The target is a ribbon-helix-helix domain-containing protein from Rhodospirillales, and the sequence used may be only one domain of it.

Target sequence: MTSLVSRNIYVNGRRTSMRLELEVWAALEEIGAREGMTTSTLCTFINKHPRRGSFTSVIRTFALLYYRELVTILEQNQRRDHAVAENLINRALTAIK

The starting design, an 88-residue minibinder: SILEEMKKYIEPALALLVVFFRGSSSSSSSDDDDDDDDDDDELEIPFSLFKLMYEVQRSIDGDDPDISIILREFLYEFDRFVVDVLIG

Folding the sequences together gives this model.
């Protein structure tokens, strides 16, 4: 069951109360830790971008898409590491006459 | 290891995806409710995406060497159903 958790954070220097799923709060903390930002600073950056929905809706979307981009980078790194290993094997085999 | 990093980020991504579809499906379904006690269709995840979510989780747990292929298929279906909903 997903439950909403209310927290007060500062966004643009104003104290803001937001209700987000615990999974979203955890995601914002992890994203902030990776980017060297507090959750408040991260939400402030998100707030500066144009949007069409509520702020909490945009935050949920941002967290989801951030992790989607991380998965993309990890998949690309996996393929690159595999290609490097494959290249070394091929180079060794080519050296055998 | 690379698989440990994948587990660290992919599992939160899957959890957030569930939150996304649950929030999306529940936002305006308050018409004449109580036609059914519908606590079992709170998630409207397309079946193809749901199956790939399951396959991704299984591949991570089993250290599947083909996880890169499964992830690419997952990301394609993710973009198809999530980007379509977000952008229109």
């Amino acid at each position: 069951m997903t439950s909403l958790v209310s927290r007060n954070i500062y966004v643009n220097g104003r104290r803001t109360s937001m209700r987000l799923e615990l999974e979203v709060w955890a995601a914002l903390e992890e994203i902030g830790a990776r980017e060297g930002m507090t959750t408040s600073t991260l939400c402030t950056f998100i707030n500066k971008h144009p949007r069409r929905g509520s702020f909490t809706s945009v935050i949920r979307t941002f967290a989801l898409l951030y992790y989607r981009e991380l998965v993309t980078i990890l998949e690309q790194n996996q393929r690159r590491d595999h290609a490097v290993a494959e290249n070394l094997i091929n180079r060794a085999l080519t050296a055998i006459k | 290891s690379i698989l440990e990093e994948m587990k660290k980020y992919i599992e939160p991504a899957l959890a957030l995806l569930v939150v996304f579809f649950r929030g999306s499906s529940s936002s305006s379904s308050s018409d004449d409710d109580d036609d059914d006690d519908d606590d079992d269709d709170e998630l409207e995840i397309p079946f193809s995406l749901f199956k790939l979510m399951y396959e991704v989780q299984r591949s991570i747990d089993g250290d599947d060497p083909d996880i890169s292929i499964i992830l690419r298929e997952f990301l394609y279906e993710f973009d198809r159903f999530v980007v379509d909903v977000l952008i229109g």

The site is mostly helical. Target Val24, Leu64, Leu65, Tyr67, Val71 and Leu74 form a hydrophobic surface, with charged residues such as Glu30, Arg34, Arg68 and Glu75 around it. The binder meets it with helices 1 and 3. All structures and binding changes here come from computer prediction, with nothing measured. Each step places substitutions in the binder's parent sequence, the best design so far.

The first step is p.Phe78Gln, and predicted affinity falls sharply. Binder Phe78 lies against target Leu64, Leu65 and Arg68, whereas the variant cannot be placed reliably. A polar amide is probably a poor substitute for a ring covering two leucines.

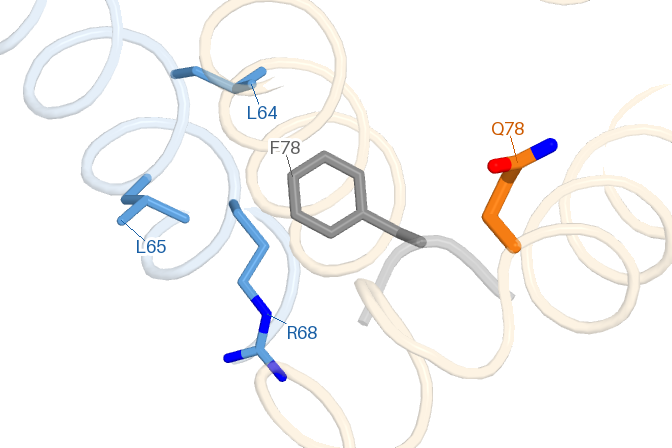
The p.Phe78Gln variant laid onto the parent pose by target Leu64, Leu65 and Arg68, with the old side chain gray, the new one orange and target residues blue. These views use one predicted model apiece and draw its polar contacts as dashes; a bond that most other predictions lack is treated as absent in the text.

With p.Tyr9Trp, the design is a poorer predicted binder. Binder Tyr9 hydrogen-bonds to target Arg34 and rests against Tyr67, Leu70 and Leu74. The tryptophan variant's pose is uncertain, but the larger ring and missing hydroxyl are plausible causes.

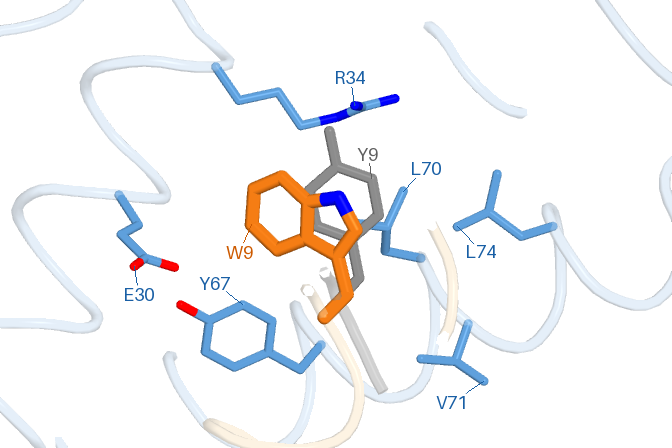
Substitution p.Tyr9Trp among target Arg34, Tyr67, Leu70 and Leu74.

The pair p.Ile2Val/p.Leu75Ile is expected to give a weaker binder. Binder Leu75 spans target Arg68, Val71 and Thr72; isoleucine keeps only Val71 and adds Glu75 as the pose moves. Binder Val2 settles against target Gln78, which Ile2 only grazes. Branching near the backbone may fit position 75 poorly, though neither substitution is tested alone.

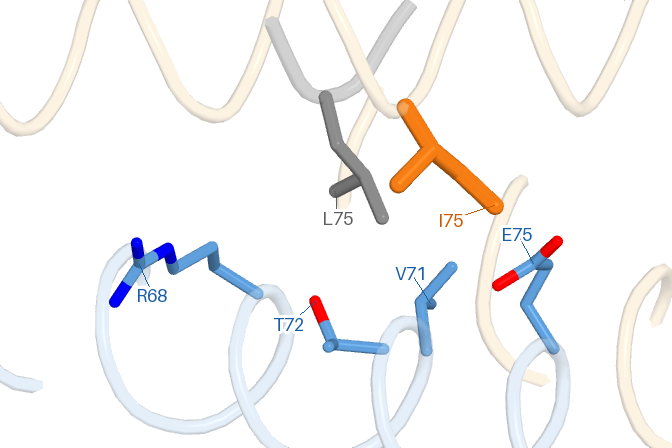
Substitution p.Leu75Ile beside target Arg68, Val71, Thr72 and Glu75.

Next, p.Ile2Met/p.Leu16Ile/p.Phe20Tyr lowers predicted affinity. In an altered pose, binder Met2 reaches target Leu74 and Gln78, and binder Tyr20 adds target Arg60 to its Leu64 contact. Binder Ile16, however, loses leucine's contacts with target Glu23 and Ala27. That loss might outweigh the gains, but the effects cannot be separated.

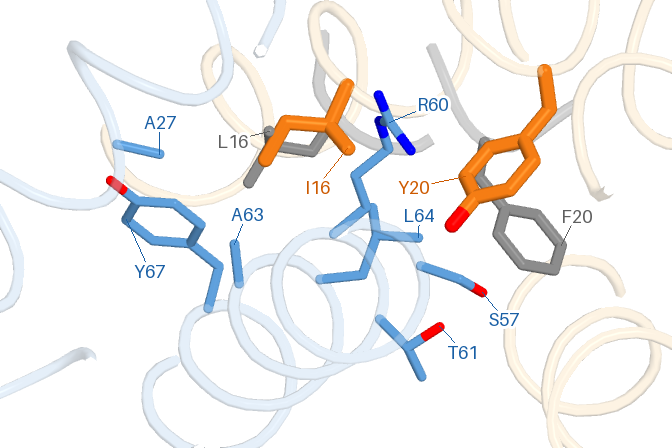
Substitutions p.Leu16Ile/p.Phe20Tyr near target Ala27, Arg60, Leu64 and Tyr67.

After p.Ser68Asn, predicted affinity is essentially unchanged, and the parent sequence stays. Binder Ser68 hydrogen-bonds to target Glu75, while asparagine finds no lasting partner. The bond seems dispensable, or is offset by new helix 1 contacts as the binder repositions.

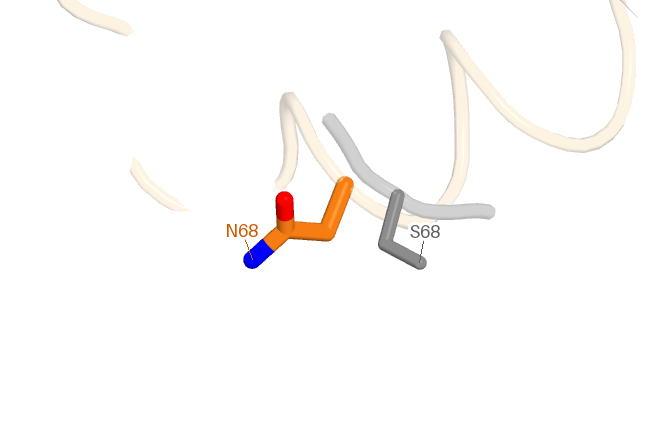
Substitution p.Ser68Asn, with the old binder laid onto the new pose and no target residue close enough to draw.

The p.Val82Arg variant is a much poorer predicted binder. Binder Val82 only brushes target Leu64, yet arginine leaves the complex without a dependable pose. A long, charged side chain probably cannot be accommodated beside this hydrophobic patch.

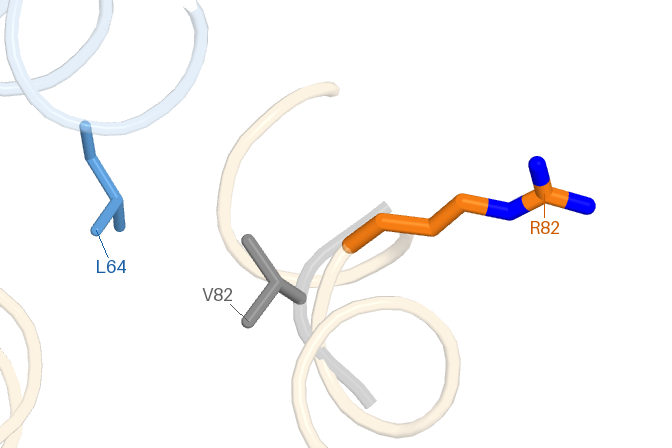
Substitution p.Val82Arg next to target Leu64.

Predicted affinity falls with p.Glu5Asp/p.Met6Ile/p.Leu75Glu. The pose changes, and binder Asp5 meets target Leu74 while position 6 lets go of it. Binder Glu75 forms a salt bridge with target Arg68, but loses leucine's packing on Val71 and Thr72 and sits near the target's own Glu75. Repulsion and lost packing may cost more than the bridge returns, although the other substitutions could contribute.

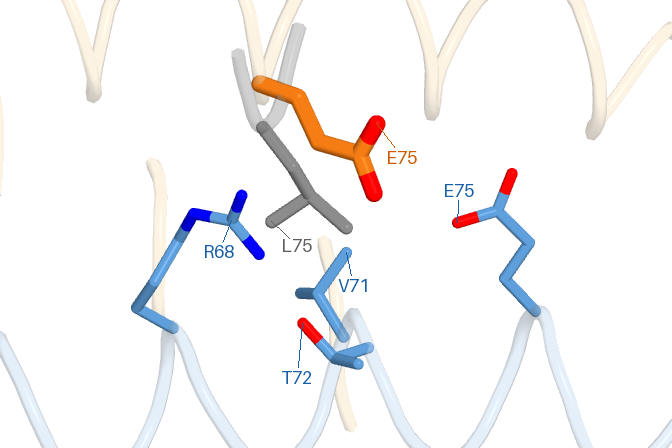
Substitution p.Leu75Glu among target Arg68, Val71, Thr72 and Glu75.

With p.Tyr9Phe, the design is expected to be a far weaker binder. Only a hydroxyl is removed, but it takes the likely hydrogen-bonding group for target Arg34 with it, and no reliable pose emerges. Together with the tryptophan result, this suggests that binder position 9 needs both tyrosine's ring and its polar tip.

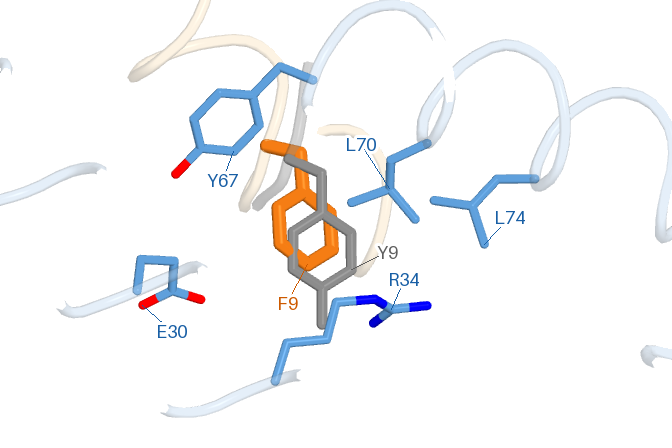
Substitution p.Tyr9Phe near target Glu30, Arg34, Tyr67 and Leu74.

The step p.Leu17Phe brings a steep fall in predicted affinity. Binder Leu17 sits on target Leu64, and the phenylalanine variant has no trustworthy placement. Both side chains are hydrophobic, so the ring's bulk and rigidity are the likely problem.

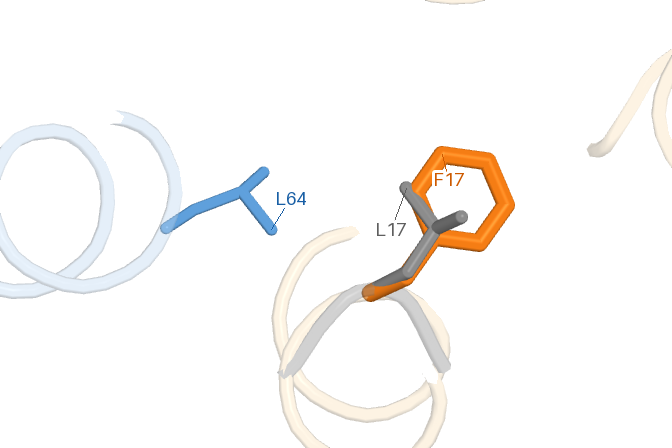
Substitution p.Leu17Phe against target Leu64.

With p.Ile2Arg, predicted affinity rises, and this variant becomes the parent sequence. Binder Ile2 grazes target Gln78 and Asp81; arginine grazes only Gln78. Elsewhere, binder Ser68 trades its hydrogen bond to target Glu75 for packing on Gln78, and binder Met6 and Ile10 each lose a contact. Arginine may suit this polar edge, but the contacts do not explain the gain.

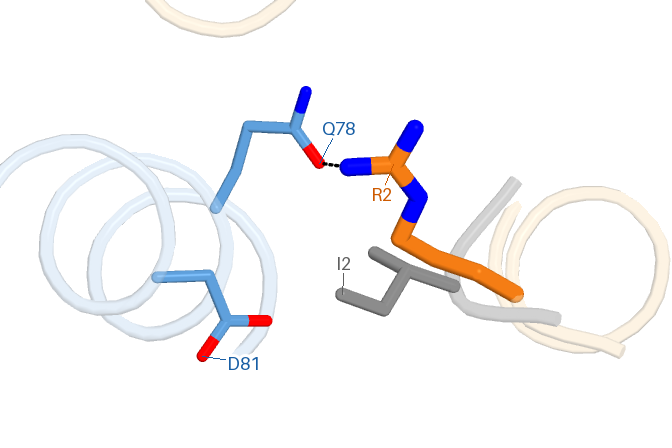
Substitution p.Ile2Arg near target Gln78 and Asp81.

The pair p.Arg2His/p.Asp79Glu makes a far poorer predicted binder. Binder His2 only skims target Leu74 and Asn77. Binder Asp79 has a salt bridge to target Arg68, which the longer glutamate fails to keep, and the shifted pose also breaks the bridge from binder Lys8 to target Glu30. These lost charge pairs may explain the fall, but either substitution could be responsible.

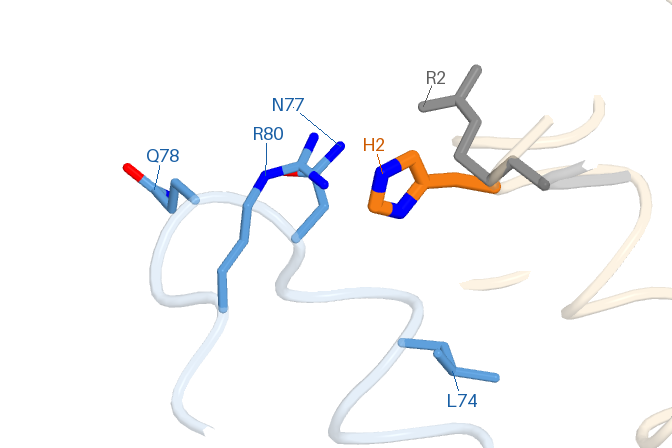
Substitution p.Arg2His near target Leu74, Asn77 and Gln78.

Predicted affinity drops steeply with p.Leu71Tyr. Binder Leu71 leans on target Glu75, whereas tyrosine holds no stable contact. The binder moves, losing its Lys8 bridge to target Glu30 and its Tyr9 hydrogen bond to target Arg34. A bulky ring on helix 3 apparently disturbs helix 1's fit as well.

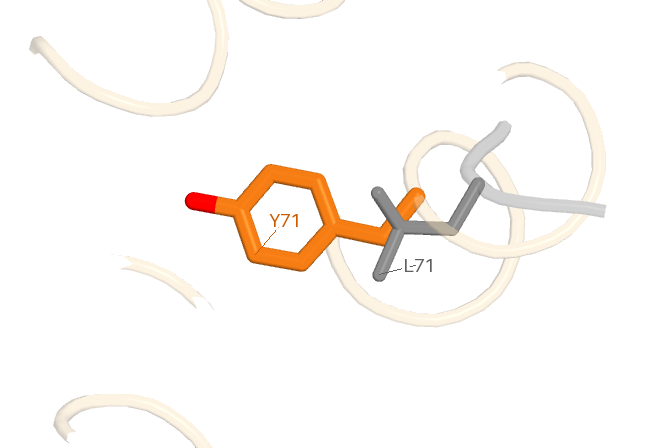
Substitution p.Leu71Tyr, with the old binder laid onto the new pose and no target residue within drawing range.

The variant p.Ile10Val/p.Arg22His is expected to be a stronger binder, and both substitutions carry forward. Binder position 10 switches from target Leu74 to Val71, and binder Met6 regains Leu74. Binder His22 gives up arginine's hydrogen bond and packing with target Thr2. The smaller valine may seat helix 1 better, though its share of the gain is unknown.

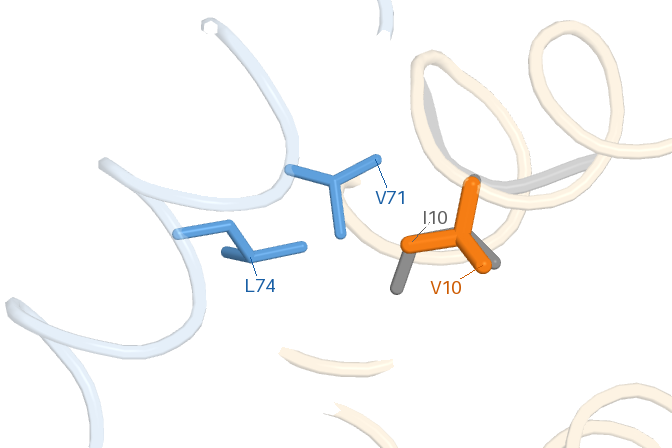
Substitution p.Ile10Val beside target Val71 and Leu74.

With p.Val19Ile/p.Ile87Pro/p.Gly88Gln, predicted affinity rises, giving a new parent sequence. Binder Ile19 keeps valine's contact with target Glu21 and also reaches Val24. In the binder's tail, previously without steady contacts, Pro87 brushes target Arg52 and Gln88 stays free. Binder Tyr9 and Val18 gain target Glu30 and Met1, respectively. Extra hydrophobic coverage at position 19 is a plausible cause, but the tail may also matter.

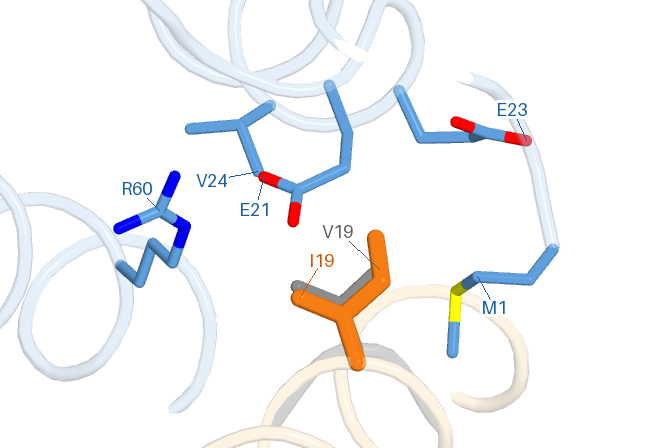
Substitution p.Val19Ile near target Glu21, Glu23 and Val24.

The step p.Glu5Leu yields a much poorer predicted binder. Glutamate and leucine both lie against target Leu74. Some packing appears elsewhere, while binder Tyr9 loses its packing on target Glu30 and binder Val18 and His22 leave target Met1. The contacts do not clearly account for so large a fall, but a hydrophobic neighbor alone is evidently no reason to choose leucine.

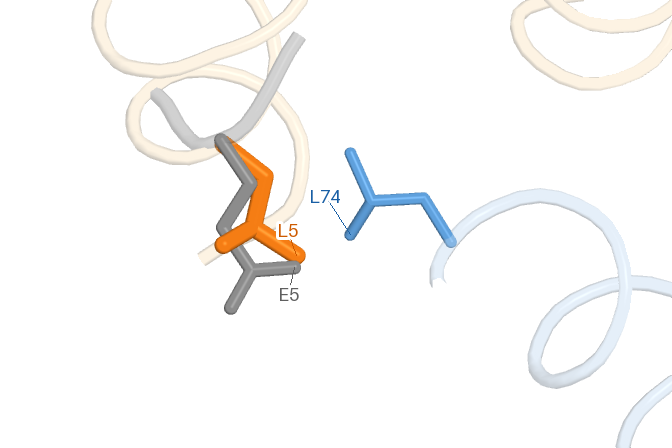
Substitution p.Glu5Leu beside target Leu74.

With p.Ala13Met, predicted affinity holds roughly level, and the substitution is not kept. Methionine presses against target Tyr67, Arg68 and Val71, where binder Ala13 makes only glancing contacts, and binder Arg2 gains a salt bridge to target Asp81. Binder Leu75 loses target Val71, however, and contacts with target Met1 disappear, so gains and losses may cancel.

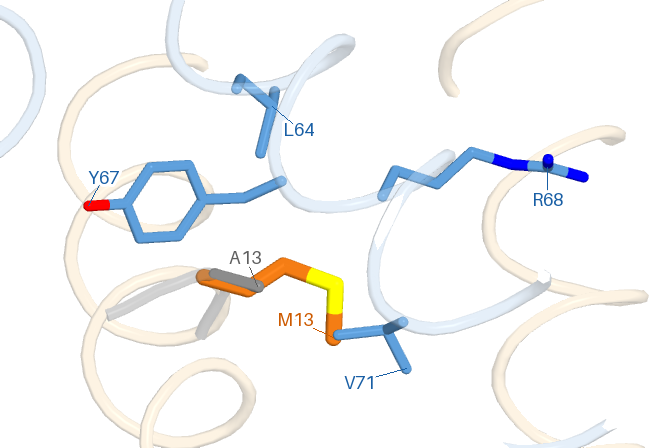
Substitution p.Ala13Met among target Leu64, Tyr67, Arg68 and Val71.

The best design overall carries p.Ile2Arg/p.Ile10Val/p.Val19Ile/p.Arg22His/p.Ile87Pro/p.Gly88Gln. It is a far better predicted binder than the start, with a confidently modelled interface.

Final sequence: SRLEEMKKYVEPALALLVIFFHGSSSSSSSDDDDDDDDDDDELEIPFSLFKLMYEVQRSIDGDDPDISIILREFLYEFDRFVVDVLPQ

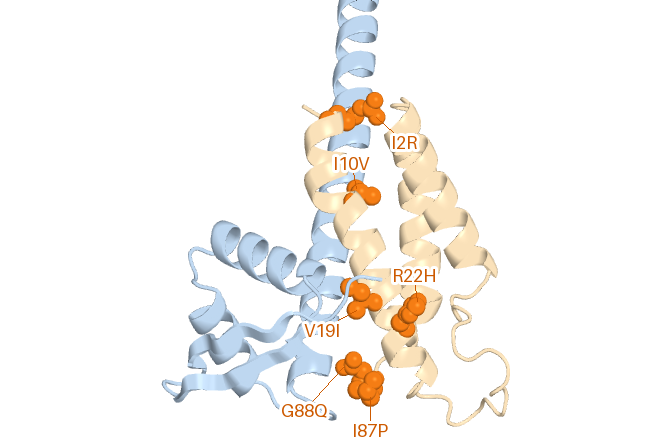
The final complex, with the target pale blue, the binder pale orange and side chains that differ from the start shown as orange spheres.

For this target, the predictions favor closely fitted hydrophobic side chains bordered by specific polar contacts. On binder helix 1, they favor Tyr9, which packs on target Leu70 and Leu74 and hydrogen-bonds to Glu30 and Arg34, and Leu17 on target Leu64. On binder helix 3, they favor Phe78 over target Leu64 and Leu65, and Leu71 beside target Glu75. At the edge, they prefer binder Arg2 to isoleucine and Glu5 to leucine. Combined substitutions give less certain support for aliphatic Val10, Leu16, Ile19 and Leu75 in the binder, and for its short, acidic Asp79 paired with target Arg68.

The predictions disfavor replacing binder Tyr9 with other aromatics, putting rings at binder positions 17 or 71, and bringing glutamine at 78 or arginine at 82 to the target's leucine patch. Binder positions 13 and 68 appear more tolerant, and an added contact does not by itself raise predicted affinity.